Engineer: The site on this YbjN domain-containing protein from Hyphomonadaceae mixes exposed aromatic and methionine side chains with charged loops. How does a binder cover the greasy parts while accommodating the charges? We start with a 79-residue minibinder.

Target: MPLNASSQGDIAENSMEQVERVLEDADWSYERDSRNTVHCIVPTRWGDMGAVFSIREPHQSLQFSLTLDVKPTPSRREELADLVILINDKMSLGHFDYWPGDDLVTFRHAISMTGRIGPEATEISAVIDAACASAEKFVPSMNYVIWAGKSAIDAMDMAMFETIGEA

Starting binder: DEEEEEGKFEDSDEQLEIIEEYGDELEELPKNPNNKDTVIELFELWLELIKDGRDGDPTDFFRIQKEFDKEFKEFEKEN

Analyst: Its first two helices lie against that surface. Every structure and effect discussed here is computed, not measured.

Engineer: Binder loop residue P33 grazes the target's T163. Would P33K make the binder better?

Analyst: Probably not; it looks worse, with no reliable pose predicted. So faint a contact doesn't explain why.

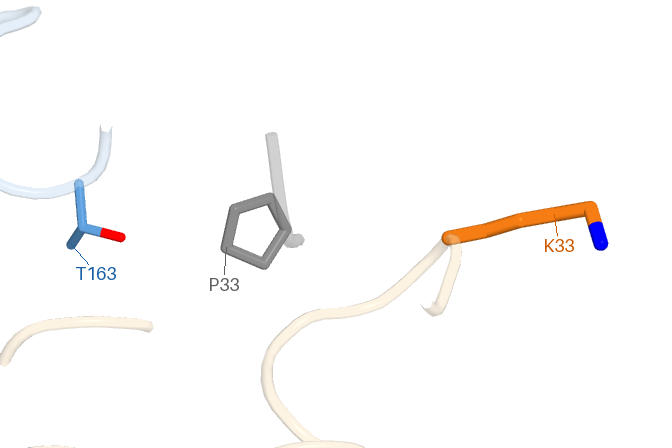
P33K superimposed near T163, with the old side chain gray, the new one orange and target residues blue. Only one of the repeated predictions is pictured each time, with dashes for its possible hydrogen bonds; the discussion ignores those that don't recur across predictions.

Engineer: V39, in helix 2, also brushes target T163. Would the V39I variant bind less well than the incumbent, our best design so far?

Analyst: Yes, less well, by prediction. Its placement becomes uncertain, perhaps because the extra methyl group lacks room.

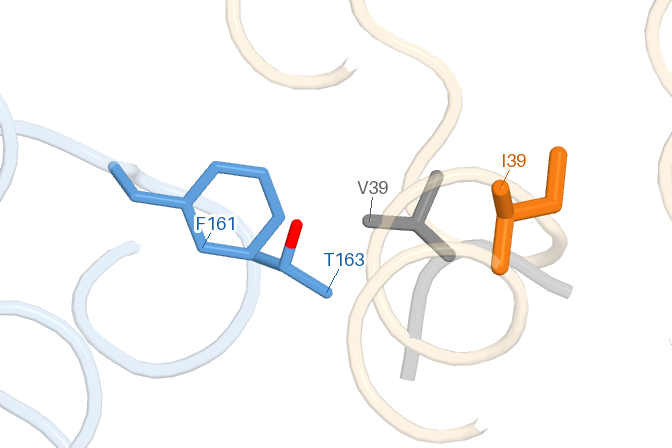
V39I superimposed beside target F161 and T163.

Engineer: R54, in helix 2, rests against target K71 and W147. Rate R54F: helps, hurts, or neutral?

Analyst: It is predicted to hurt, and no dependable pose emerges. A rigid ring may suit this partly charged edge poorly.

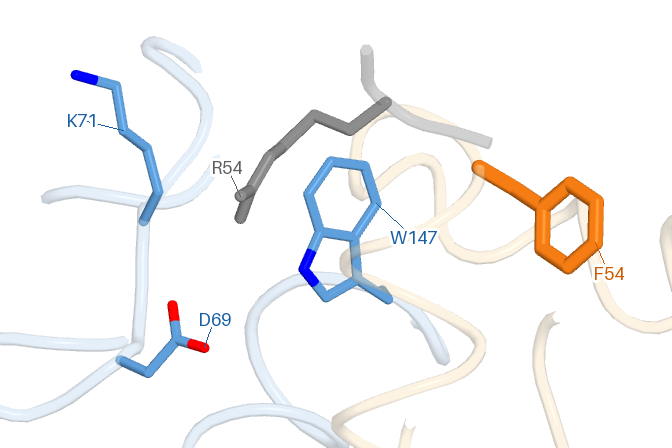
R54F superimposed near target D69, K71 and W147.

Engineer: Would R54Q, at that same spot, improve the binder?

Analyst: Probably not; it looks unchanged. Glutamine keeps the contact with target W147 and loses K71, suggesting that a flexible polar chain suffices without the charge.

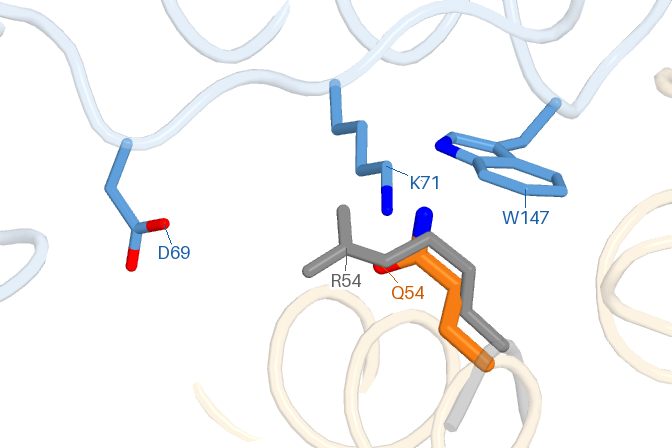
R54Q with target D69, K71 and W147.

Engineer: Would R54W, again replacing the arginine against target K71 and W147, bind less well than the incumbent?

Analyst: Yes, the prediction is weaker, without a trustworthy pose. Both aromatics fare poorly where glutamine is tolerated, which points to bulk or rigidity.

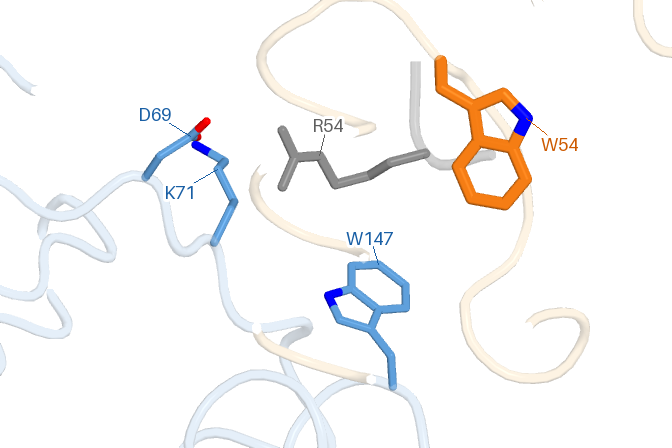
R54W superimposed near target D69, K71 and W147.

Engineer: I50, in helix 2, sits against target N143 and W147. How do you rate I50F?

Analyst: It hurts in the model, which cannot place the binder with confidence. The space that fits isoleucine may be too tight for a ring.

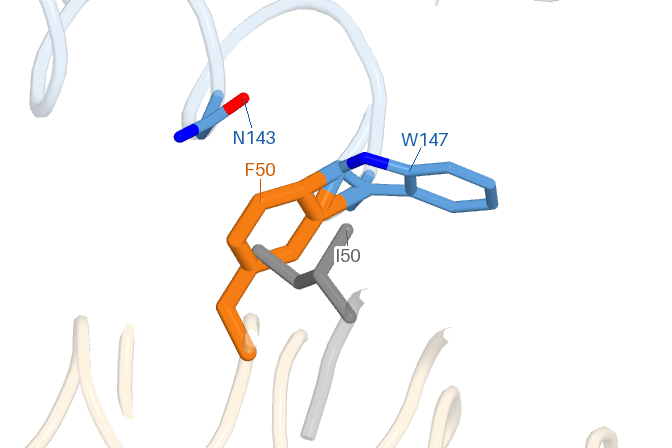
I50F with target N143 and W147.

Engineer: Loop residue K31 skims target D157, M160 and E162. Would K31F be an improvement?

Analyst: Probably not; it looks worse and has no convincing pose. Removing a positive charge near two acids may cost more than a ring could gain.

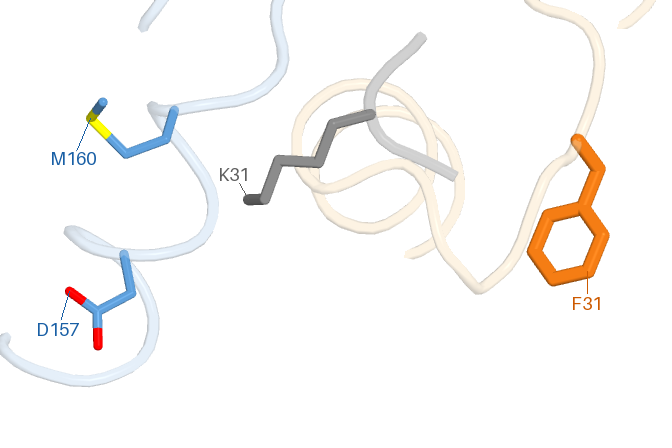
K31F superimposed near target D157 and M160.

Engineer: E44, in helix 2, leans on the target's W46. Would E44D weaken binding?

Analyst: No, it should bind about as well, by prediction. Aspartate still touches that tryptophan, so the acid's length seems to matter little.

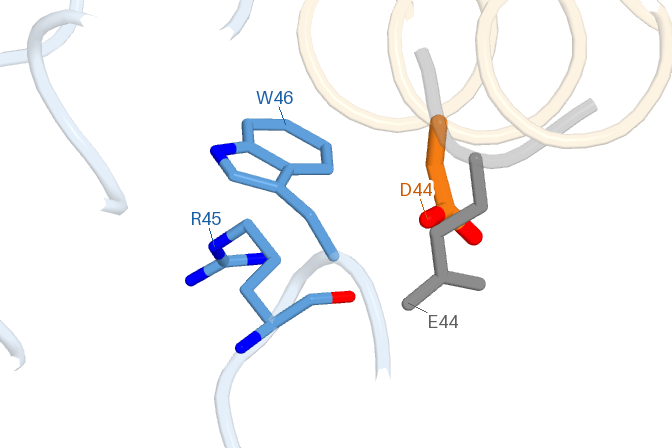
E44D with target R45 and W46.

Engineer: And E44K, reversing the charge beside target W46: helps, hurts, or neutral?

Analyst: It helps greatly in the prediction and becomes the incumbent. K44 lies against target R45 and W46, and binder I40 gains target W46 and F161. That comes despite binder K51 losing its salt bridge to D69 and binder K36 approaching the like-charged R45. Lysine's long chain and positive tip may suit the tryptophan ring better than either acid.

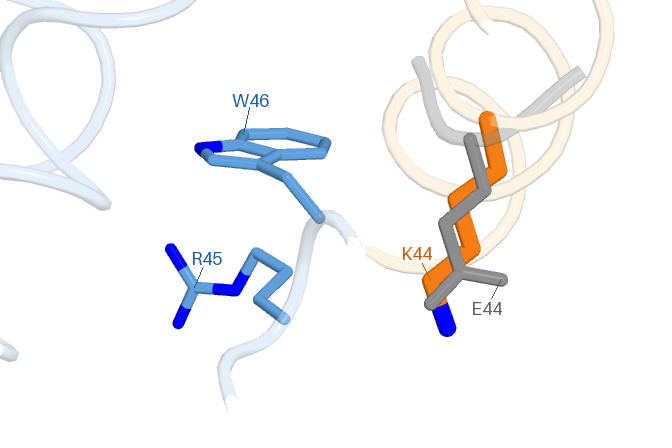
E44K with target R45 and W46.

Engineer: D24, in helix 1, forms a salt bridge with target K150. Would D24L make the binder better?

Analyst: Probably not; it looks far worse, with no credible pose. Leucine cannot pair with lysine, so this bridge plausibly anchors helix 1.

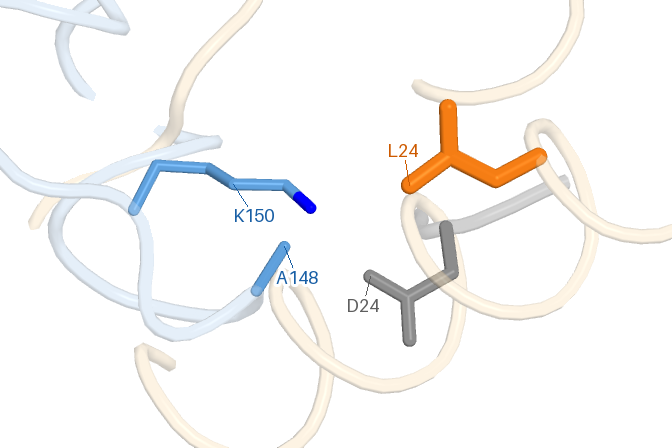
D24L superimposed near target A148 and K150.

Engineer: In the incumbent, E27 of helix 1 touches target M158. Would E27T bind less well?

Analyst: No, it is predicted to bind better, and it is carried forward. T27 meets target Y144, K150 and M158, while binder K36 no longer crowds R45. A compact, uncharged residue may nestle better against tyrosine and methionine.

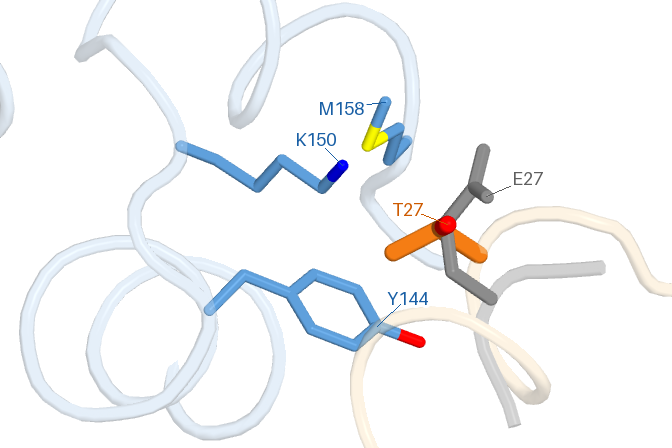
E27T with target Y144, K150 and M158.

Engineer: Loop residue P33 now has no consistent target contact. What is your rating for P33S?

Analyst: It helps, by prediction, giving a new incumbent. Serine makes no steady contact either, but the pose shifts. Binder F9 reaches target W147, E20 pairs with K150, and D24 hydrogen-bonds to Y144. Binder L26 and F43 leave Y144, and T27 leaves K150. The effect seems indirect, perhaps through loop shape. Simply removing proline may not suffice, since lysine fared worse here in the starting design.

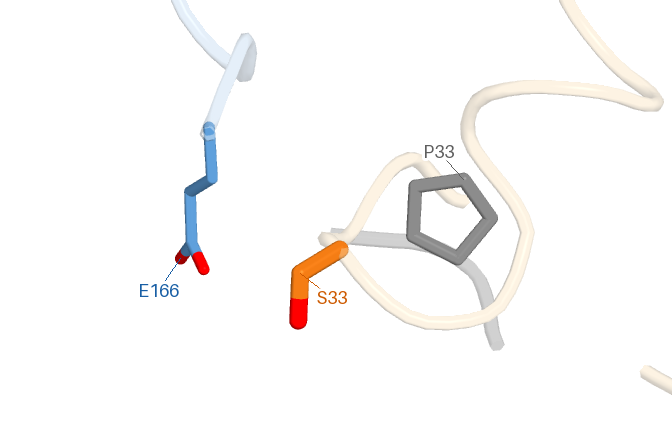
P33S near target E166, with the old binder laid onto the new pose.

Engineer: F43, in helix 2, contacts target W46, P140, M158 and F161. Would F43Q make a better binder?

Analyst: Probably not; it looks unchanged, so F43 stays. Glutamine loses F161, keeps the others and hydrogen-bonds to the M158 backbone. Binder T27 trades M158 for D157 and a hydrogen bond to Y144, and binder K31 forms a backbone bond with E162. Polar bonds may offset the lost packing.

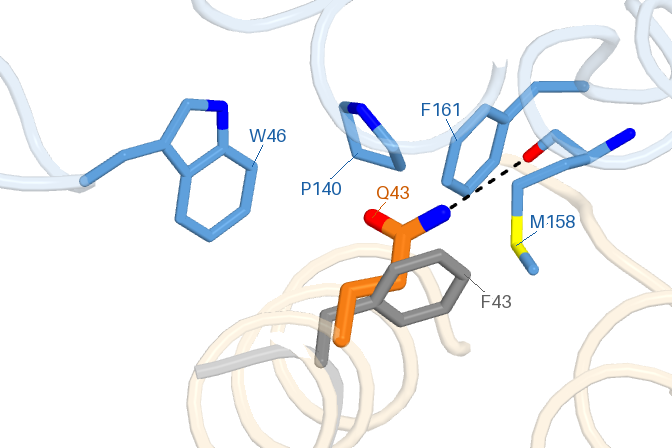
F43Q with target W46, P140, M158 and F161.

Engineer: Loop residue P30 has no regular partner on the target. Would P30E bind less well than the incumbent?

Analyst: Yes, less well in the model. Glutamate hydrogen-bonds to target Y144 and the M160 backbone and rests on M158 and M160. But the binder moves, its E20 losing A148 and K150, and its D24 losing the Y144 bond. Those losses may outweigh the gains.

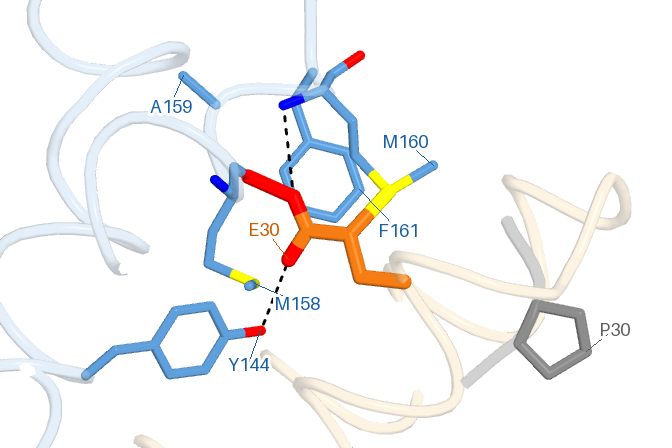
P30E near target Y144, M158 and M160, with the old binder laid onto the new pose.

Engineer: T27 sits on target Y144 and M158. Does T27M help, hurt, or do neither?

Analyst: It is predicted to hurt badly. Methionine keeps both contacts and adds K150, but the pose changes, separating binder F9 from W147, E20 from K150 and D24 from Y144. With threonine ahead of both glutamate and methionine, this position seems to prefer a short side chain.

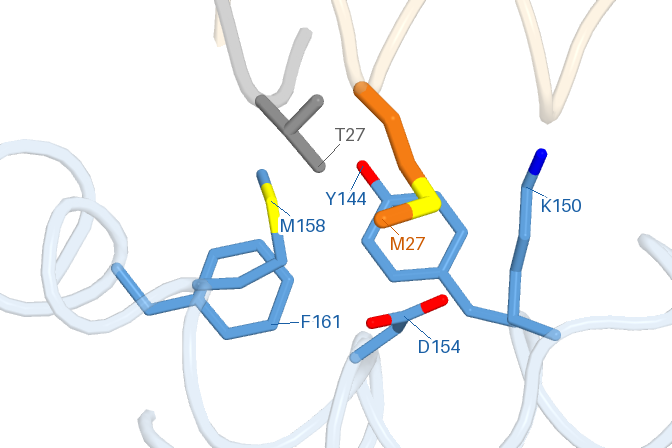
T27M with target Y144, K150 and M158.

Engineer: L26, in helix 1, only just reaches target M158. Would L26A improve things?

Analyst: Probably not; it looks far worse, and the pose becomes unreliable. That light contact hardly explains it, though leucine may support the binder's own fold.

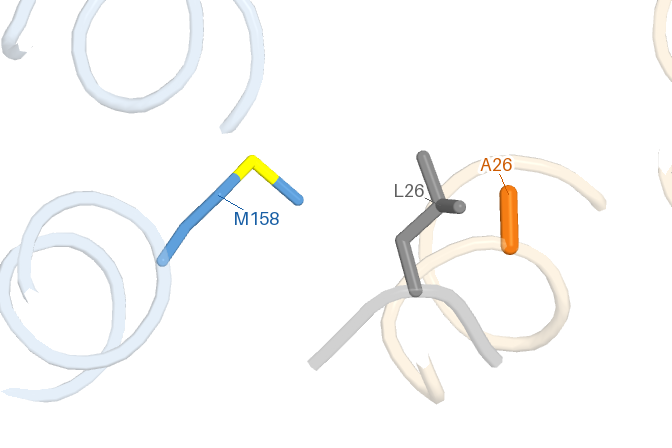
L26A superimposed near target M158.

Engineer: I19, in helix 1, presses on target W147. Would I19L lower affinity?

Analyst: Yes, that is the prediction. Leucine still touches W147, but the binder shifts. Its L26 and F43 gain Y144, while F43 loses M158, and the E20 bridge to K150 and D24 bond to Y144 disappear. Isoleucine's branching may help set the helix's position.

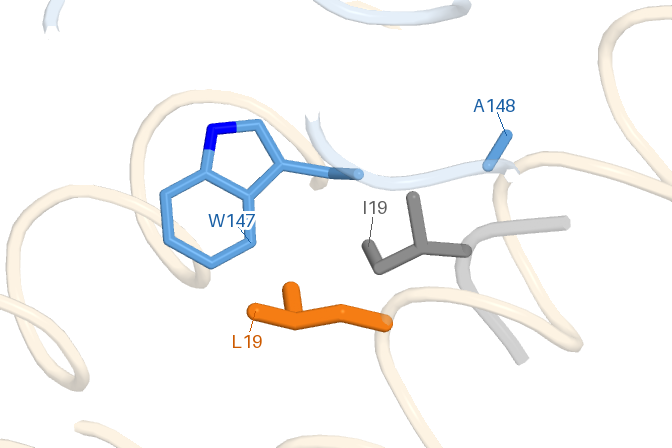
I19L with target W147 and A148.

Engineer: Loop residue N34 makes no lasting target contact. How does N34G rate?

Analyst: It hurts, by prediction. Glycine has no steady partner either, yet the pose moves, costing binder F9 its W147 contact, E20 its K150 bridge and D24 its Y144 bond. A looser loop may be responsible.

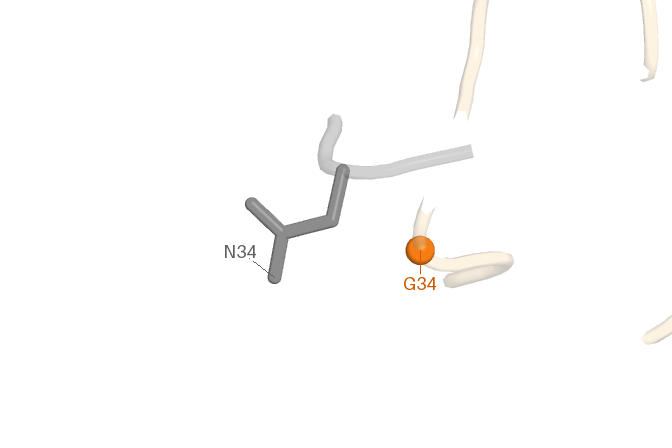
N34G, with the old binder laid onto the new pose and no target residue close enough to draw.

Engineer: Which design comes out best overall?

Analyst: The one carrying E44K+E27T+P33S, predicted to be far better than the start, with a confidently modelled interface.

Final binder: DEEEEEGKFEDSDEQLEIIEEYGDELTELPKNSNNKDTVIELFKLWLELIKDGRDGDPTDFFRIQKEFDKEFKEFEKEN

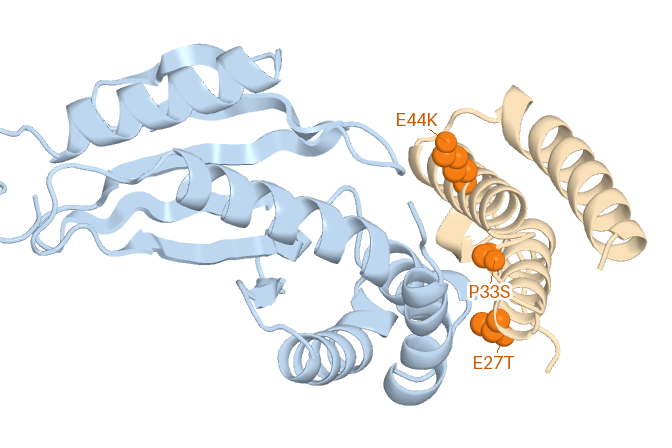
The final complex, with the target pale blue, the binder pale orange and the replaced side chains as orange spheres.

Engineer: What does this target want from a binder?

Analyst: The predictions favor covering its aromatics with closely fitted side chains and pairing the charges around them. On the binder, I19 and I50 suit target W147, joined by F9. W46 and L47 cover target P140 and N143, though neither has been varied. Position 44 favors lysine over an acid beside the target's W46, and position 27 favors compact threonine against Y144 and M158. Position 43 accepts phenylalanine or glutamine.

Binder acids E20 and D24 hold target K150, with D24 also bonding to Y144, and several designs predicted to be weaker lose the E20 bridge and that bond together. At the other edge, binder K51 and R54 pair with target D69, and D55 with K71, although glutamine is tolerated at 54 in the starting design.

The predictions argue against aromatics at 31, 50 and 54, leucine at 24, methionine at 27 and trimming L26. In the loop they favor serine at 33 while keeping P30 and N34, so even residues without steady target contacts deserve care.